Side-chain replacements in a minibinder against a PIN-like domain-containing protein

The target was a PIN-like domain-containing protein from Gammaproteobacteria.

Target sequence: MEAVFSGYLPRSKYELQELITNANIVFDSSSIFNLYRYKKDTTSNILSYLDIVKDRLFLPYIVGLEYHNNRASVLNQQRAIYSKLESKVEDLKKSLSEQFLQDQHSSVEIESVQSIVDKFDRELTAYLKNCKKSHPNYLINDPIRDQLVSLFQNRSGNVISEADLENIYSTAQSRFDKKIPPGYKDSKNKDKQFKTFGSQTIWCKYADYIIWHEIISHGKKTNNSTLLICDERKEDWLWEESGYKLGPRPELFTEYKSETGKEFHLMSLLEFFENLKSLDIHNFSDKVITDIKSSSNIPWKDEVKNAFSSMGGTASLEQVYGFIEKNSSRKLTKEWKGTVRKAIYYYCSDRDLFLGKENIYKALSGSKYQLLT

Starting binder: SSEERNRRVVRFVEFVLRELRKVLQFVYEMREEMPPDDYEEVIEMLDNVIKEIEEVKREVEERLS

Structure prediction before any mutation:
């Protein structure tokens, strides 16, 4: 059983050590964009390690294309966040000023509330101003891009010929019709989406399969295993059941081994650096690991939803708190239980705090909630 | 009357709380686009201001009981 079905089994510590030490290292575009989210020192440490292992790096053509095409937009969105929040606070202040003028009845309590809001505004404005200073404008002069260009020089996939693209597209469509990963789950959402580069049209629905084809081709060329560093949100790259991640899709493991005679594995950026540290391959400071971990936390909305799924879809608030306290990797602030309650109440049409958008929960008796889906 | 004044104060405070919760919802929805440390700090500031204003509401409501 084990040899034929080994893709269904977890990797041993020895197998992981072999992959992390010796395999080709491939990043998806989202993992590359995370370099812009970390603290400057953290990103510098990551890039320094990639320079140490640069002979093992491979940048698929499509990943490089996605990075360069989307870099400016990603940078602008990151910078715009602070301006958007400042605008929301200005809208708040305007609304309060208009309401105060309508009421025209000053009191000690109203003046106290205004003072509290004014203090909040000053503190938040000062904080956001510092945030903007600490996020350099890399649109024109981008040292991260410059380092990535240097790291992947002579380590990038070639432009794919039109004849090869047509064969790849035909193969991808046949695979998608049979639900063979990767890329089939999201292909209809990306239908008719394309990018041009020179005279080429690159259809977005086939991008994941092109990456997979390039990984296999590079594995054959180098006669080597491949470790793909990617975001867990690549749905049909990962085998998941009820919120549990069971590893790469077994089909991917089997196909890579069949084509190359070598091994394939997939892990998050956090898992990669945690393994480097725990296996004594490279010693990153706890600060670097903590920063990567903080950036890997899912939104509270999703973590709470996952907690409910893990408990069979129905749970009391106390059960959710207990689950999160035992299982969450995030730093729990003193007000974390209130944050958890908001992540339920905002998405429960039975509650006064319901935001009117997505209805995820039904309220039951005894402070219990049930997932609607 | 003082009862009418207290009721107007409660309505004003409730309006303020609703507006602050709109900002909180915006920050929550933008979580994946924010650096995590900045998200957590902004959420804490919002939670604290809401808590202070809820205390004012509670004090005024006790006068109405």
């Amino acid at each position: 059983m084990e040899a034929v079905f080994s893709g269904y089994l977890p990797r041993s510590k020895y197998e992981l050590q072999e992959l992390i030490t010796n395999a080709n290292i491939v990043f998806d575009s989202s993992s590359i964009f995370n370099l812009y989210r970390y603290k400057k020192d953290t990103t510098s440490n990551i890039l320094s390690y990639l320079d140490i292992v640069k002979d093992r790096l491979f940048l698929p053509y499509i990943v490089g294309l996605e990075y360069h095409n989307n870099r400016a937009s990603v940078l602008n969105q990151q910078r715009a966040i602070y301006s958007k929040l400042e605008s929301k606070v200005e809208d708040l202040k305007k609304s309060l000023s208009e309401q105060f003028l309508q009421d025209q009845h000053s009191s000690v309590e109203i003046e106290s509330v205004q003072s509290i809001v004014d203090k909040f505004d000053r503190e938040l404005t000062a904080y956001l101003k510092n945030c903007k200073k600490s996020h350099p404008n890399y649109l024109i002069n981008d040292p991260i891009r410059d380092q990535l260009v240097s790291l992947f020089q002579n380590r990038s996939g070639n432009v794919i010929s039109e004849a090869d693209l047509e064969n790849i597209y035909s193969t991808a469509q046949s695979r998608f019709d049979k639900k063979i990963p990767p890329g089939y789950k999201d292909s209809k959402n990306k239908d008719k989406q394309f990018k041009t580069f020179g005279s080429q049209t690159i259809w977005c629905k086939y991008a994941d399969y092109i990456i997979w084809h390039e990984i296999i081709s590079h594995g054959k060329k180098t006669n080597n295993s491949t470790l793909l560093i990617c975001d867990e949100r690549k749905e049909d790259w990962l085998w998941e059941e009820s919120g549990y991640k069971l590893g790469p899709r077994p089909e991917l493991f089997t196909e890579y081994k069949s084509e190359t005679g070598k091994e394939f594995h997939l892990m998050s950026l956090l898992e990669f650096f945690e393994n480097l540290k725990s296996l004594d391959i490279h010693n990153f400071s706890d600060k670097v690991i903590t920063d990567i971990k903080s950036s890997s936390n899912i939104p509270w909305k999703d973590e709470v939803k996952n907690a409910f799924s893990s408990m069979g879809g129905t749970a009391s608030l106390e059960q959710v708190y207990g689950f999160i306290e035992k299982n969450s990797s995030r730093k729990l602030t003193k007000e974390w239980k209130g944050t958890v309650r908001k992540a339920i109440y905002y998405y429960c049409s039975d509650r006064d705090l319901f935001l009117g958008k997505e209805n995820i929960y039904k309220a039951l008796s005894g402070s219990k909630y049930q997932l609607l889906t | 009357s003082s009862e009418e004044r207290n009721r107007r104060v409660v309505r004003f405070v409730e309006f303020v709380l609703r507006e602050l919760r709109k900002v909180l919802q915006f920050v929550y929805e933008m979580r994946e686009e924010m650096p995590p440390d900045d998200y957590e700090e902004v959420i804490e500031m919002l939670d604290n201001v809401i808590k202070e204003i809820e205390e004012v509401k509670r004090e005024v409501e006790e006068r109405l009981s």

All structures were modelled, and every binding outcome is a prediction drawn from those models rather than a measurement.

(1) The first mutant was V13Y/R21L/D47A. Binder V13 grazed target V113, R21 lay against target L353, and D47 formed a salt bridge with target K342. Its predicted binding paralleled that of the starting design, which remained the current lead. Y13 settled onto V113, L21 kept L353, and A47 touched K342 without pairing charges, so the bridge was either dispensable or compensated for.

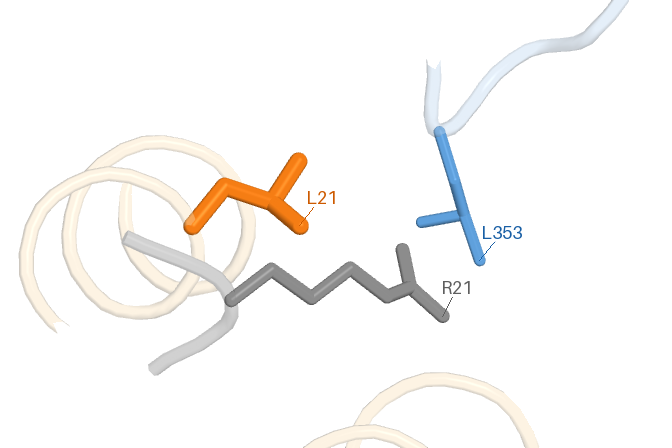
R21L beside target L353, with the old side chain gray, the new one orange and the target's residues blue. Only one of the repeated predictions is pictured each time, with dashes for its possible hydrogen bonds; the text goes by what most predictions agree on, which may be fewer bonds.

(2) In E19K/E41L/I53R, the original residues rested on target L92 and S95 (E19), Y127 (E41), and V113 and I116 (I53). The prediction was strongly affinity-reducing. K19 and L41 kept their partners, but R53 and nearby binder V56 both lost V113. A charge on this aliphatic patch was a plausible cause, although the charge reversal at 19 may have contributed.

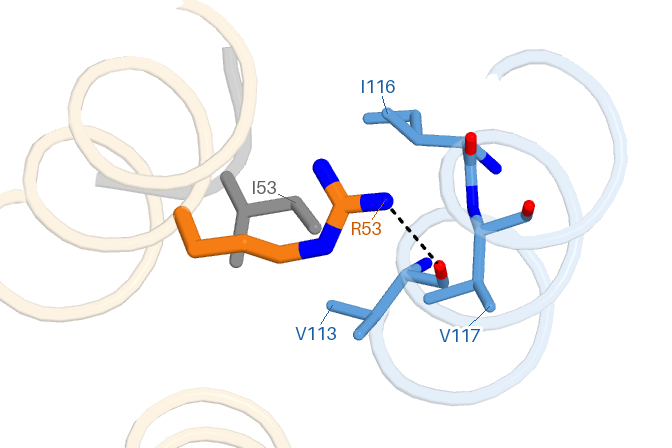
I53R beside target V113, I116 and V117.

(3) V16A/P36G/D38E replaced V16, which touched target L96 and V113, and two residues at the start of helix 2. P36 lay on target S294 and S295, while D38 hydrogen-bonded to target Y82 and Y127. Modelled binding was preserved, and the current lead stayed. A16 retained only L96, the G36 backbone bonded to S295, and E38 bonded to Y82 and target H135. New polar contacts may have offset the lost packing.

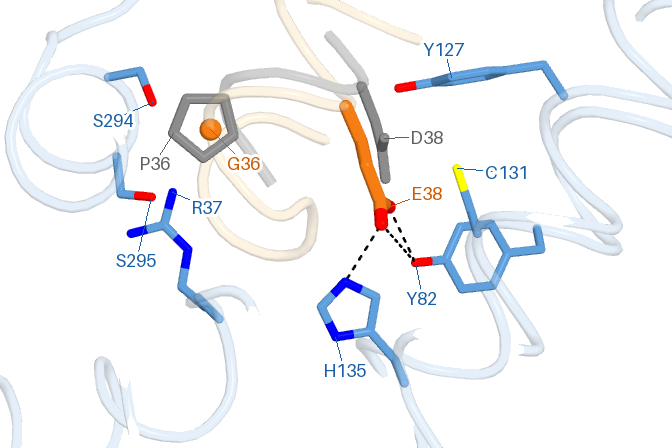
D38E and P36G with target R37, Y82, Y127, C131, H135, S294 and S295.

(4) V16I/E19L/R31T altered helix 1, where V16 met target L96 and V113, E19 met L92 and S95, and R31 sat near the like charges of target R37 and R330. Predicted affinity was severely compromised. The mutant could not be placed reliably on the target, so contacts offered no explanation.

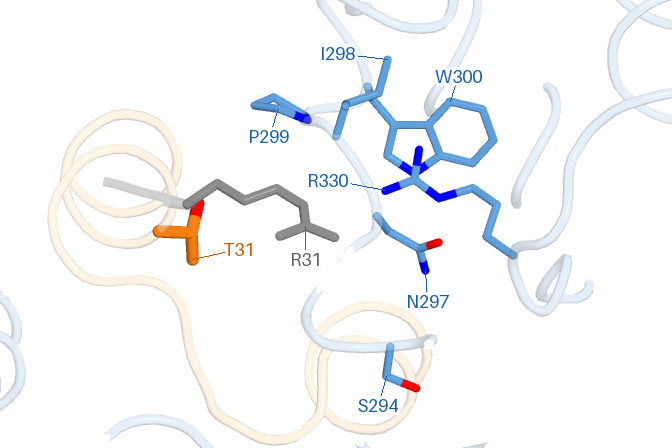
R31T, laid onto the earlier design's pose, with target S294, N297, I298, P299, W300 and R330.

(5) In R21L/E32K/D38E, R21 had touched target L353, E32 had touched P299, and D38 had bonded to Y82 and Y127. The mutant was predicted to outperform the current lead and took its place. L21 lay on target Y346 and L355, a fitting surface for leucine. K32 made a backbone hydrogen bond with target R37, E38 held Y82, and binder R31 gained target I298. R21L and D38E had each appeared in neutral mutants, which pointed to E32K or the combination.

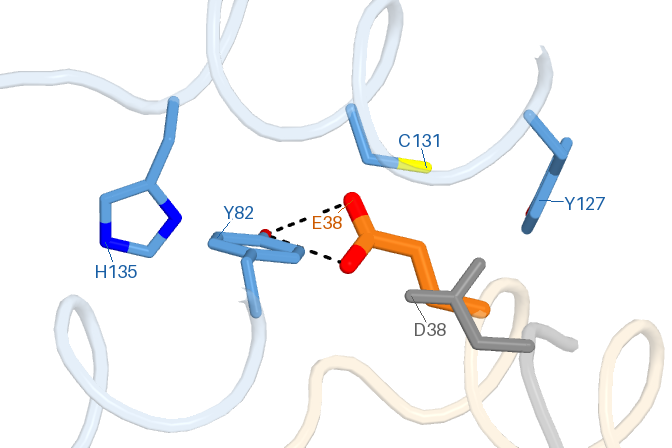
D38E with target Y82, Y127, C131 and H135.

(6) R31F/K32E/E41D/V42L changed both helices. Binder R31 had hydrogen-bonded to target R37, S295 and N297, K32 to R37, E41 had touched Y127, and V42 had touched L85, L124 and Y127. The set was predicted to be affinity-reducing. F31 merely rested on target P299, E32 had no stable partner, D41 kept Y127, and L42 lost L124. Phenylalanine has no hydrogen-bond donors on its side chain, and the loss of this polar network probably mattered.

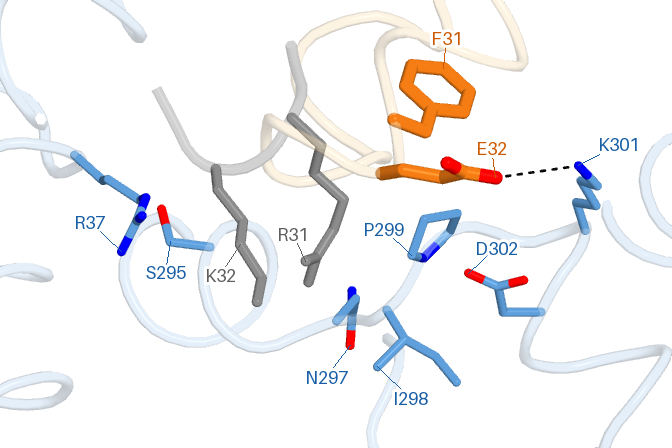
R31F and K32E with target R37, S295, N297, I298, P299, K301 and D302.

(7) D37N/E40Q/E41K/K51D lay entirely in helix 2. D37 had touched target K39, E40 had bonded to N297, E41 had rested on Y127, and K51 had paired with E335. Predicted binding was enhanced, and the mutant became the current lead. N37 and K41 kept their partners, Q40 only brushed target S294, and D51 formed a salt bridge with target K342. That new pairing was a possible source of the gain, though it was not tested alone.

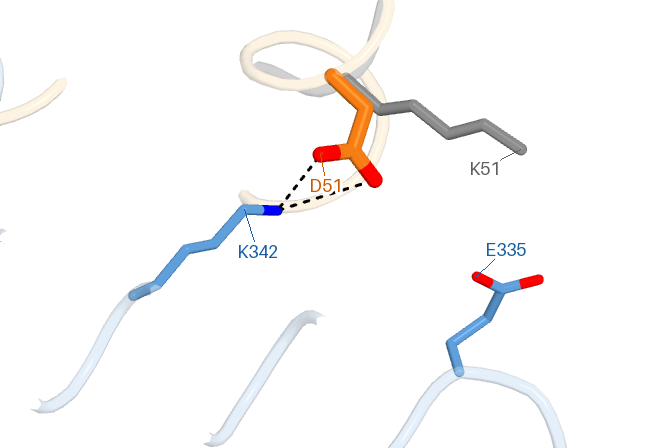
K51D with target E335 and K342.

(8) In R8M/F26L/Y28S/E38D, R8 and Y28 had only skimmed target H105 and Y347, respectively. F26 had covered target K84, L85 and K88, and E38 had bonded to Y82 while touching Y127 and C131. Modelled affinity was compromised. M8 gained packing on H105, but L26 kept only K88 and S28 had no lasting contact. D38 bonded to both tyrosines yet lost C131. The surface given up with the aromatic rings was a likely cost.

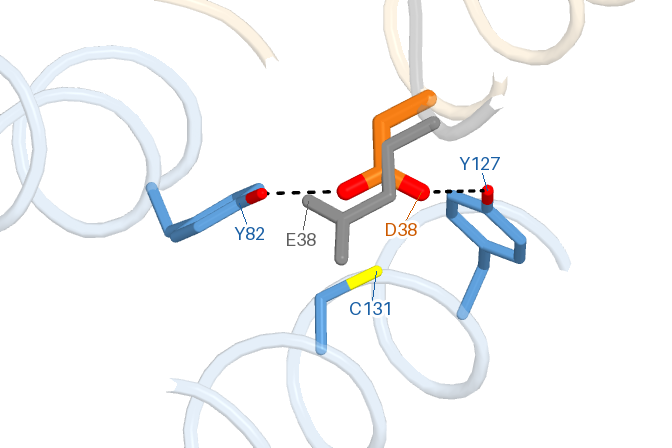
E38D with target Y82, Y127 and C131.

(9) V9T/Q25E/P36S replaced V9, which lay on target E109 and I110, Q25, which grazed Y347, and P36, which touched R37, S294 and S295. Its computed binding surpassed that of the current lead, which it succeeded. T9 hydrogen-bonded to target H105 and S107, and binder R5 engaged the same loop. E25 paired with target K301 and bonded to Y347, despite the nearby like charge of E358. S36 bonded to R37 through both side chain and backbone, the latter helped perhaps by the amide hydrogen that proline lacks. Each replacement added polar contacts, so the credit could not be divided.

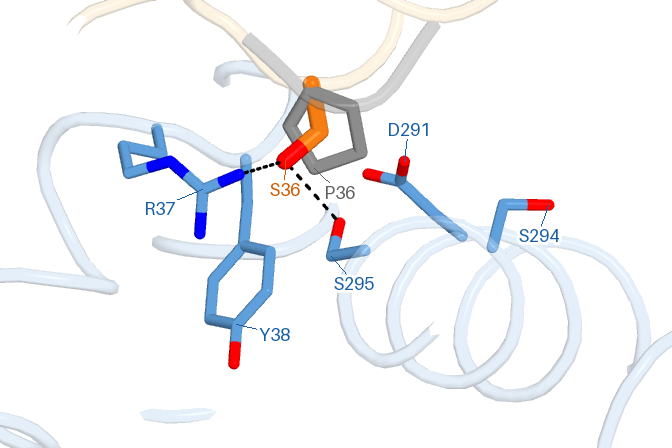
P36S with target R37, Y38, D291, S294 and S295.

(10) In R5K/M30L/V42A, R5 had bonded to target H105 and S106, M30 had lain on I81 and L85, and V42 on L85, L124 and Y127. The prediction was affinity-neutral, and the current lead was kept. K5 lost S106, L30 lost L85, and A42 had no persistent contact. A new salt bridge from binder E33 to target K84 may have compensated.

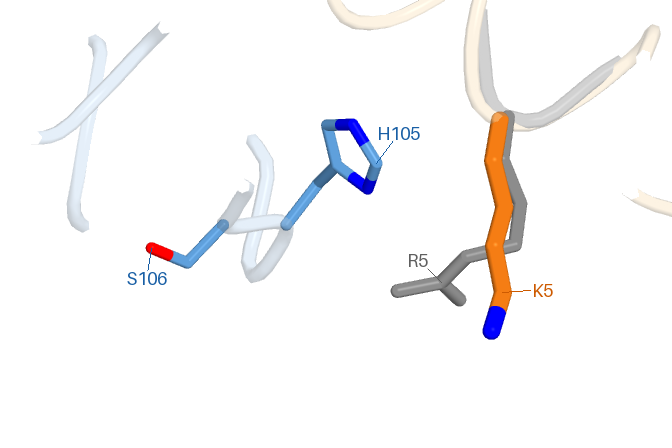
R5K with target H105 and S106.

(11) R31A/M34Y/S36G/E38L surrounded the binder's connecting loop. R31, M34 and S36 had all bonded to target R37, R31 also to N297, and E38 to Y82, while M34 touched I81. Predicted binding was greatly diminished. A31 lost target N297 and I298, G36 hardly reached R37, and L38 could not bond to Y82. Y34 spread over target Q77, Q78 and I81. Glycine at 36 had been tolerated earlier, so the cumulative loss of anchors seemed the likelier cause.

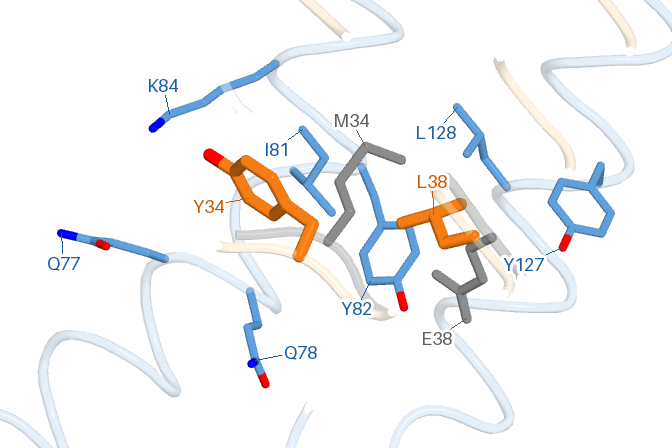
E38L and M34Y with target Q77, Q78, I81, Y82, K84, Y127 and L128.

(12) In F12L/E38I/D51E/E54F, F12 had touched target Q99, F100 and I110, and E38 had bonded to Y82. D51 and E54 had both paired with target K342, and E54 had also bonded to Y346. Predicted affinity was essentially unaltered, leaving the current lead in place. L12 kept F100 and I110, I38 lay on target I81, Y82 and C131, E51 retained the bridge, and F54 moved to target L353. Nonpolar packing could apparently stand in for the Y82 hydrogen bond.

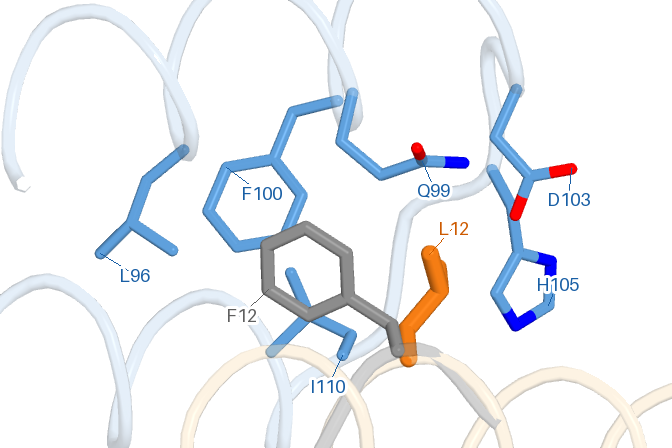
F12L with target L96, Q99, F100, D103, H105 and I110.

(13) E25D/S36E/K57R replaced E25, the partner of target K301 and Y347, S36, bonded to R37, and K57, which brushed D352 and L353. The mutant was predicted to underperform the current lead by a wide margin. The shorter D25 kept Y347 but lost K301, while E36 gained a salt bridge with R37 and R57 touched L353. Elsewhere, binder E54 lost its bridge to target K342, and binder E61 approached the like charge of D352. These shifts suggested that the larger residue at 36 had disturbed the fit, though it was not isolated.

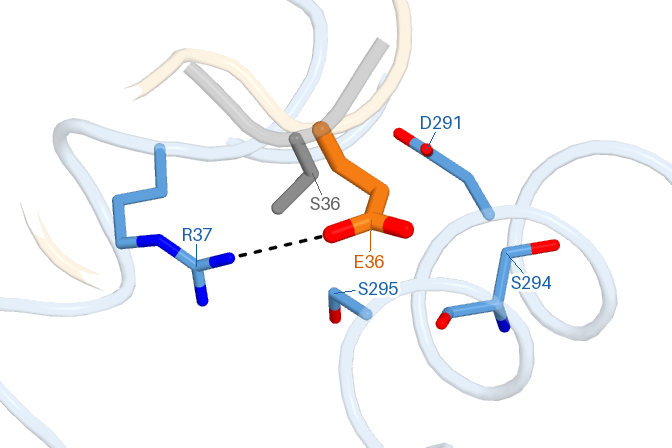
S36E with target R37, D291, S294 and S295.

(14) In M34Y/E38Q/K41R, M34 had touched target I81 and made a backbone bond with R37, E38 had bonded to Y82, and K41 had rested on Y127. The modelled effect was affinity-reducing. Y34 reached target Q77 and K84 but lost R37, and binder S36 lost its backbone pairing with R37 as well. Q38 bonded to Y127 instead of Y82, and R41 stayed on Y127. The loop may have shifted to accommodate tyrosine.

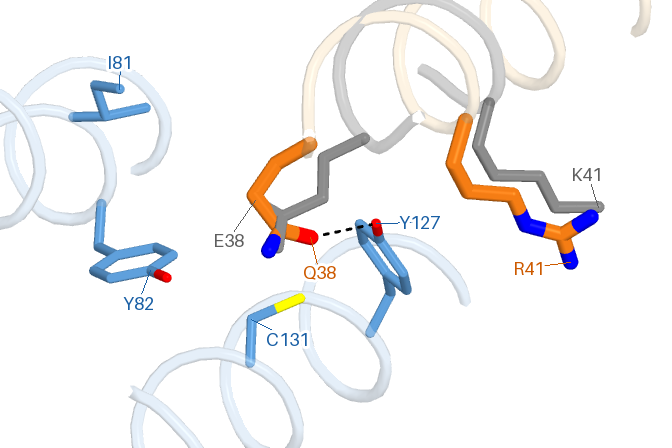
E38Q and K41R with target I81, Y82, Y127 and C131.

(15) V16A/M34F/Q40V replaced V16 on target L96 and V113, M34 on I81 and R37, and Q40, which bonded to the S294 backbone. Binding was predicted to be preserved, and the current lead stood. A16 again kept only L96, and V40 rested on S294. F34 kept the R37 bond and lay on target I81 and L85, suggesting that a wholly nonpolar ring fitted there. Binder E25 lost its bridge to target K301 without a net penalty.

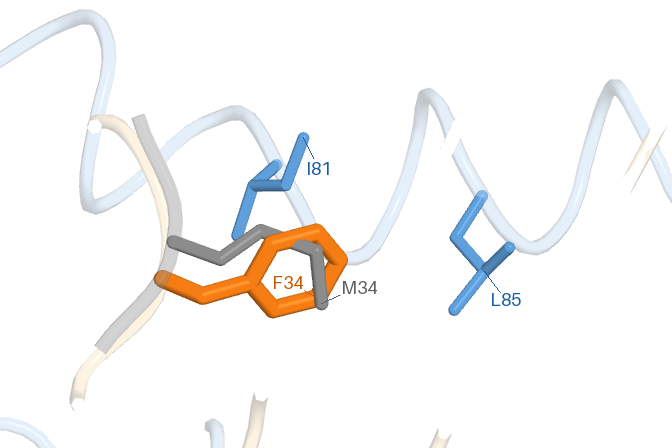
M34F with target I81 and L85.

(16) In V23M/M30Q/S36R, V23 had touched target L92, M30 had lain on I81 and L85, and S36 had bonded to R37. Computed affinity was compromised. M23 shifted to target V89 and F120, the polar Q30 scarcely met I81, and R36 placed its positive charge beside R37. Both the repulsion and the lost hydrophobic packing probably contributed.

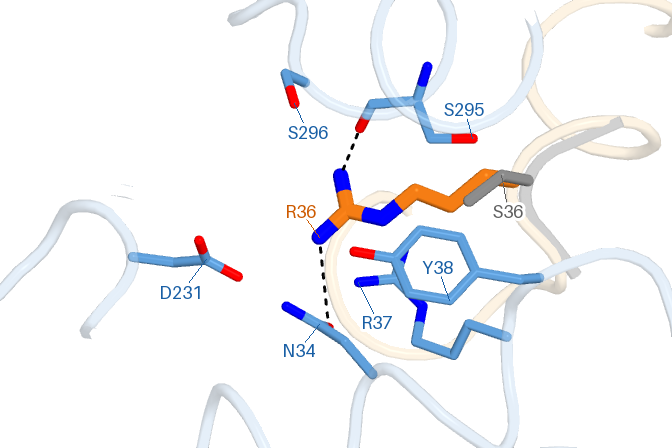
S36R with target N34, R37, Y38, D231, S295 and S296.

The best design overall was mutant 9, which combined V9T/Q25E/P36S with the replacements carried forward from mutants 5 and 7. It was predicted to bind far better than the starting design, with a confidently modelled interface.

Final binder: SSEERNRRTVRFVEFVLRELLKVLEFVYEMRKEMPSNEYQKVIEMLDNVIDEIEEVKREVEERLS

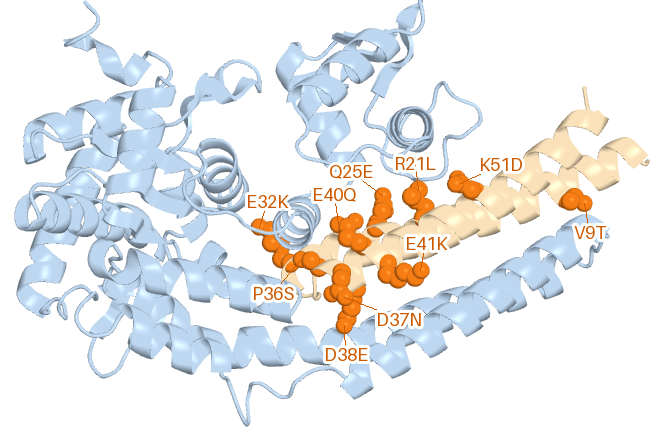
The final complex, with the target pale blue, the binder pale orange and the side chains that differ from the start as orange spheres.

The predictions favored a hydrophobic face held by polar anchors, although replacements always came in groups and individual preferences remained inferences. The face comprised binder F12, F15, V16, L20, V23, F26, V27, M30, V42, M45, L46, V49 and I53, which covered a target strip including I81, L85, L92, L96, F100, V113, I116, F120 and L124. Smaller nonpolar residues were tolerated at 12, 16, 30 and 42, whereas mutants with leucine at 26, glutamine at 30 or arginine at 53 fared worse.

Around target R37 and S294 to I298, the models favored arginine at binder position 31, lysine at 32, methionine or phenylalanine at 34, and a small residue, preferably serine, at 36. Position 38 accepted glutamate or isoleucine against target Y82 and C131. The other favored anchors were threonine at 9 for target H105 and S107, leucine at 21 for L355, glutamate at 25 for K301 and Y347, and an acidic residue at 51 for K342. The predictions argued against replacing binder E19 or R31, introducing tyrosine at 34, or putting a long charged side chain of either sign at 36.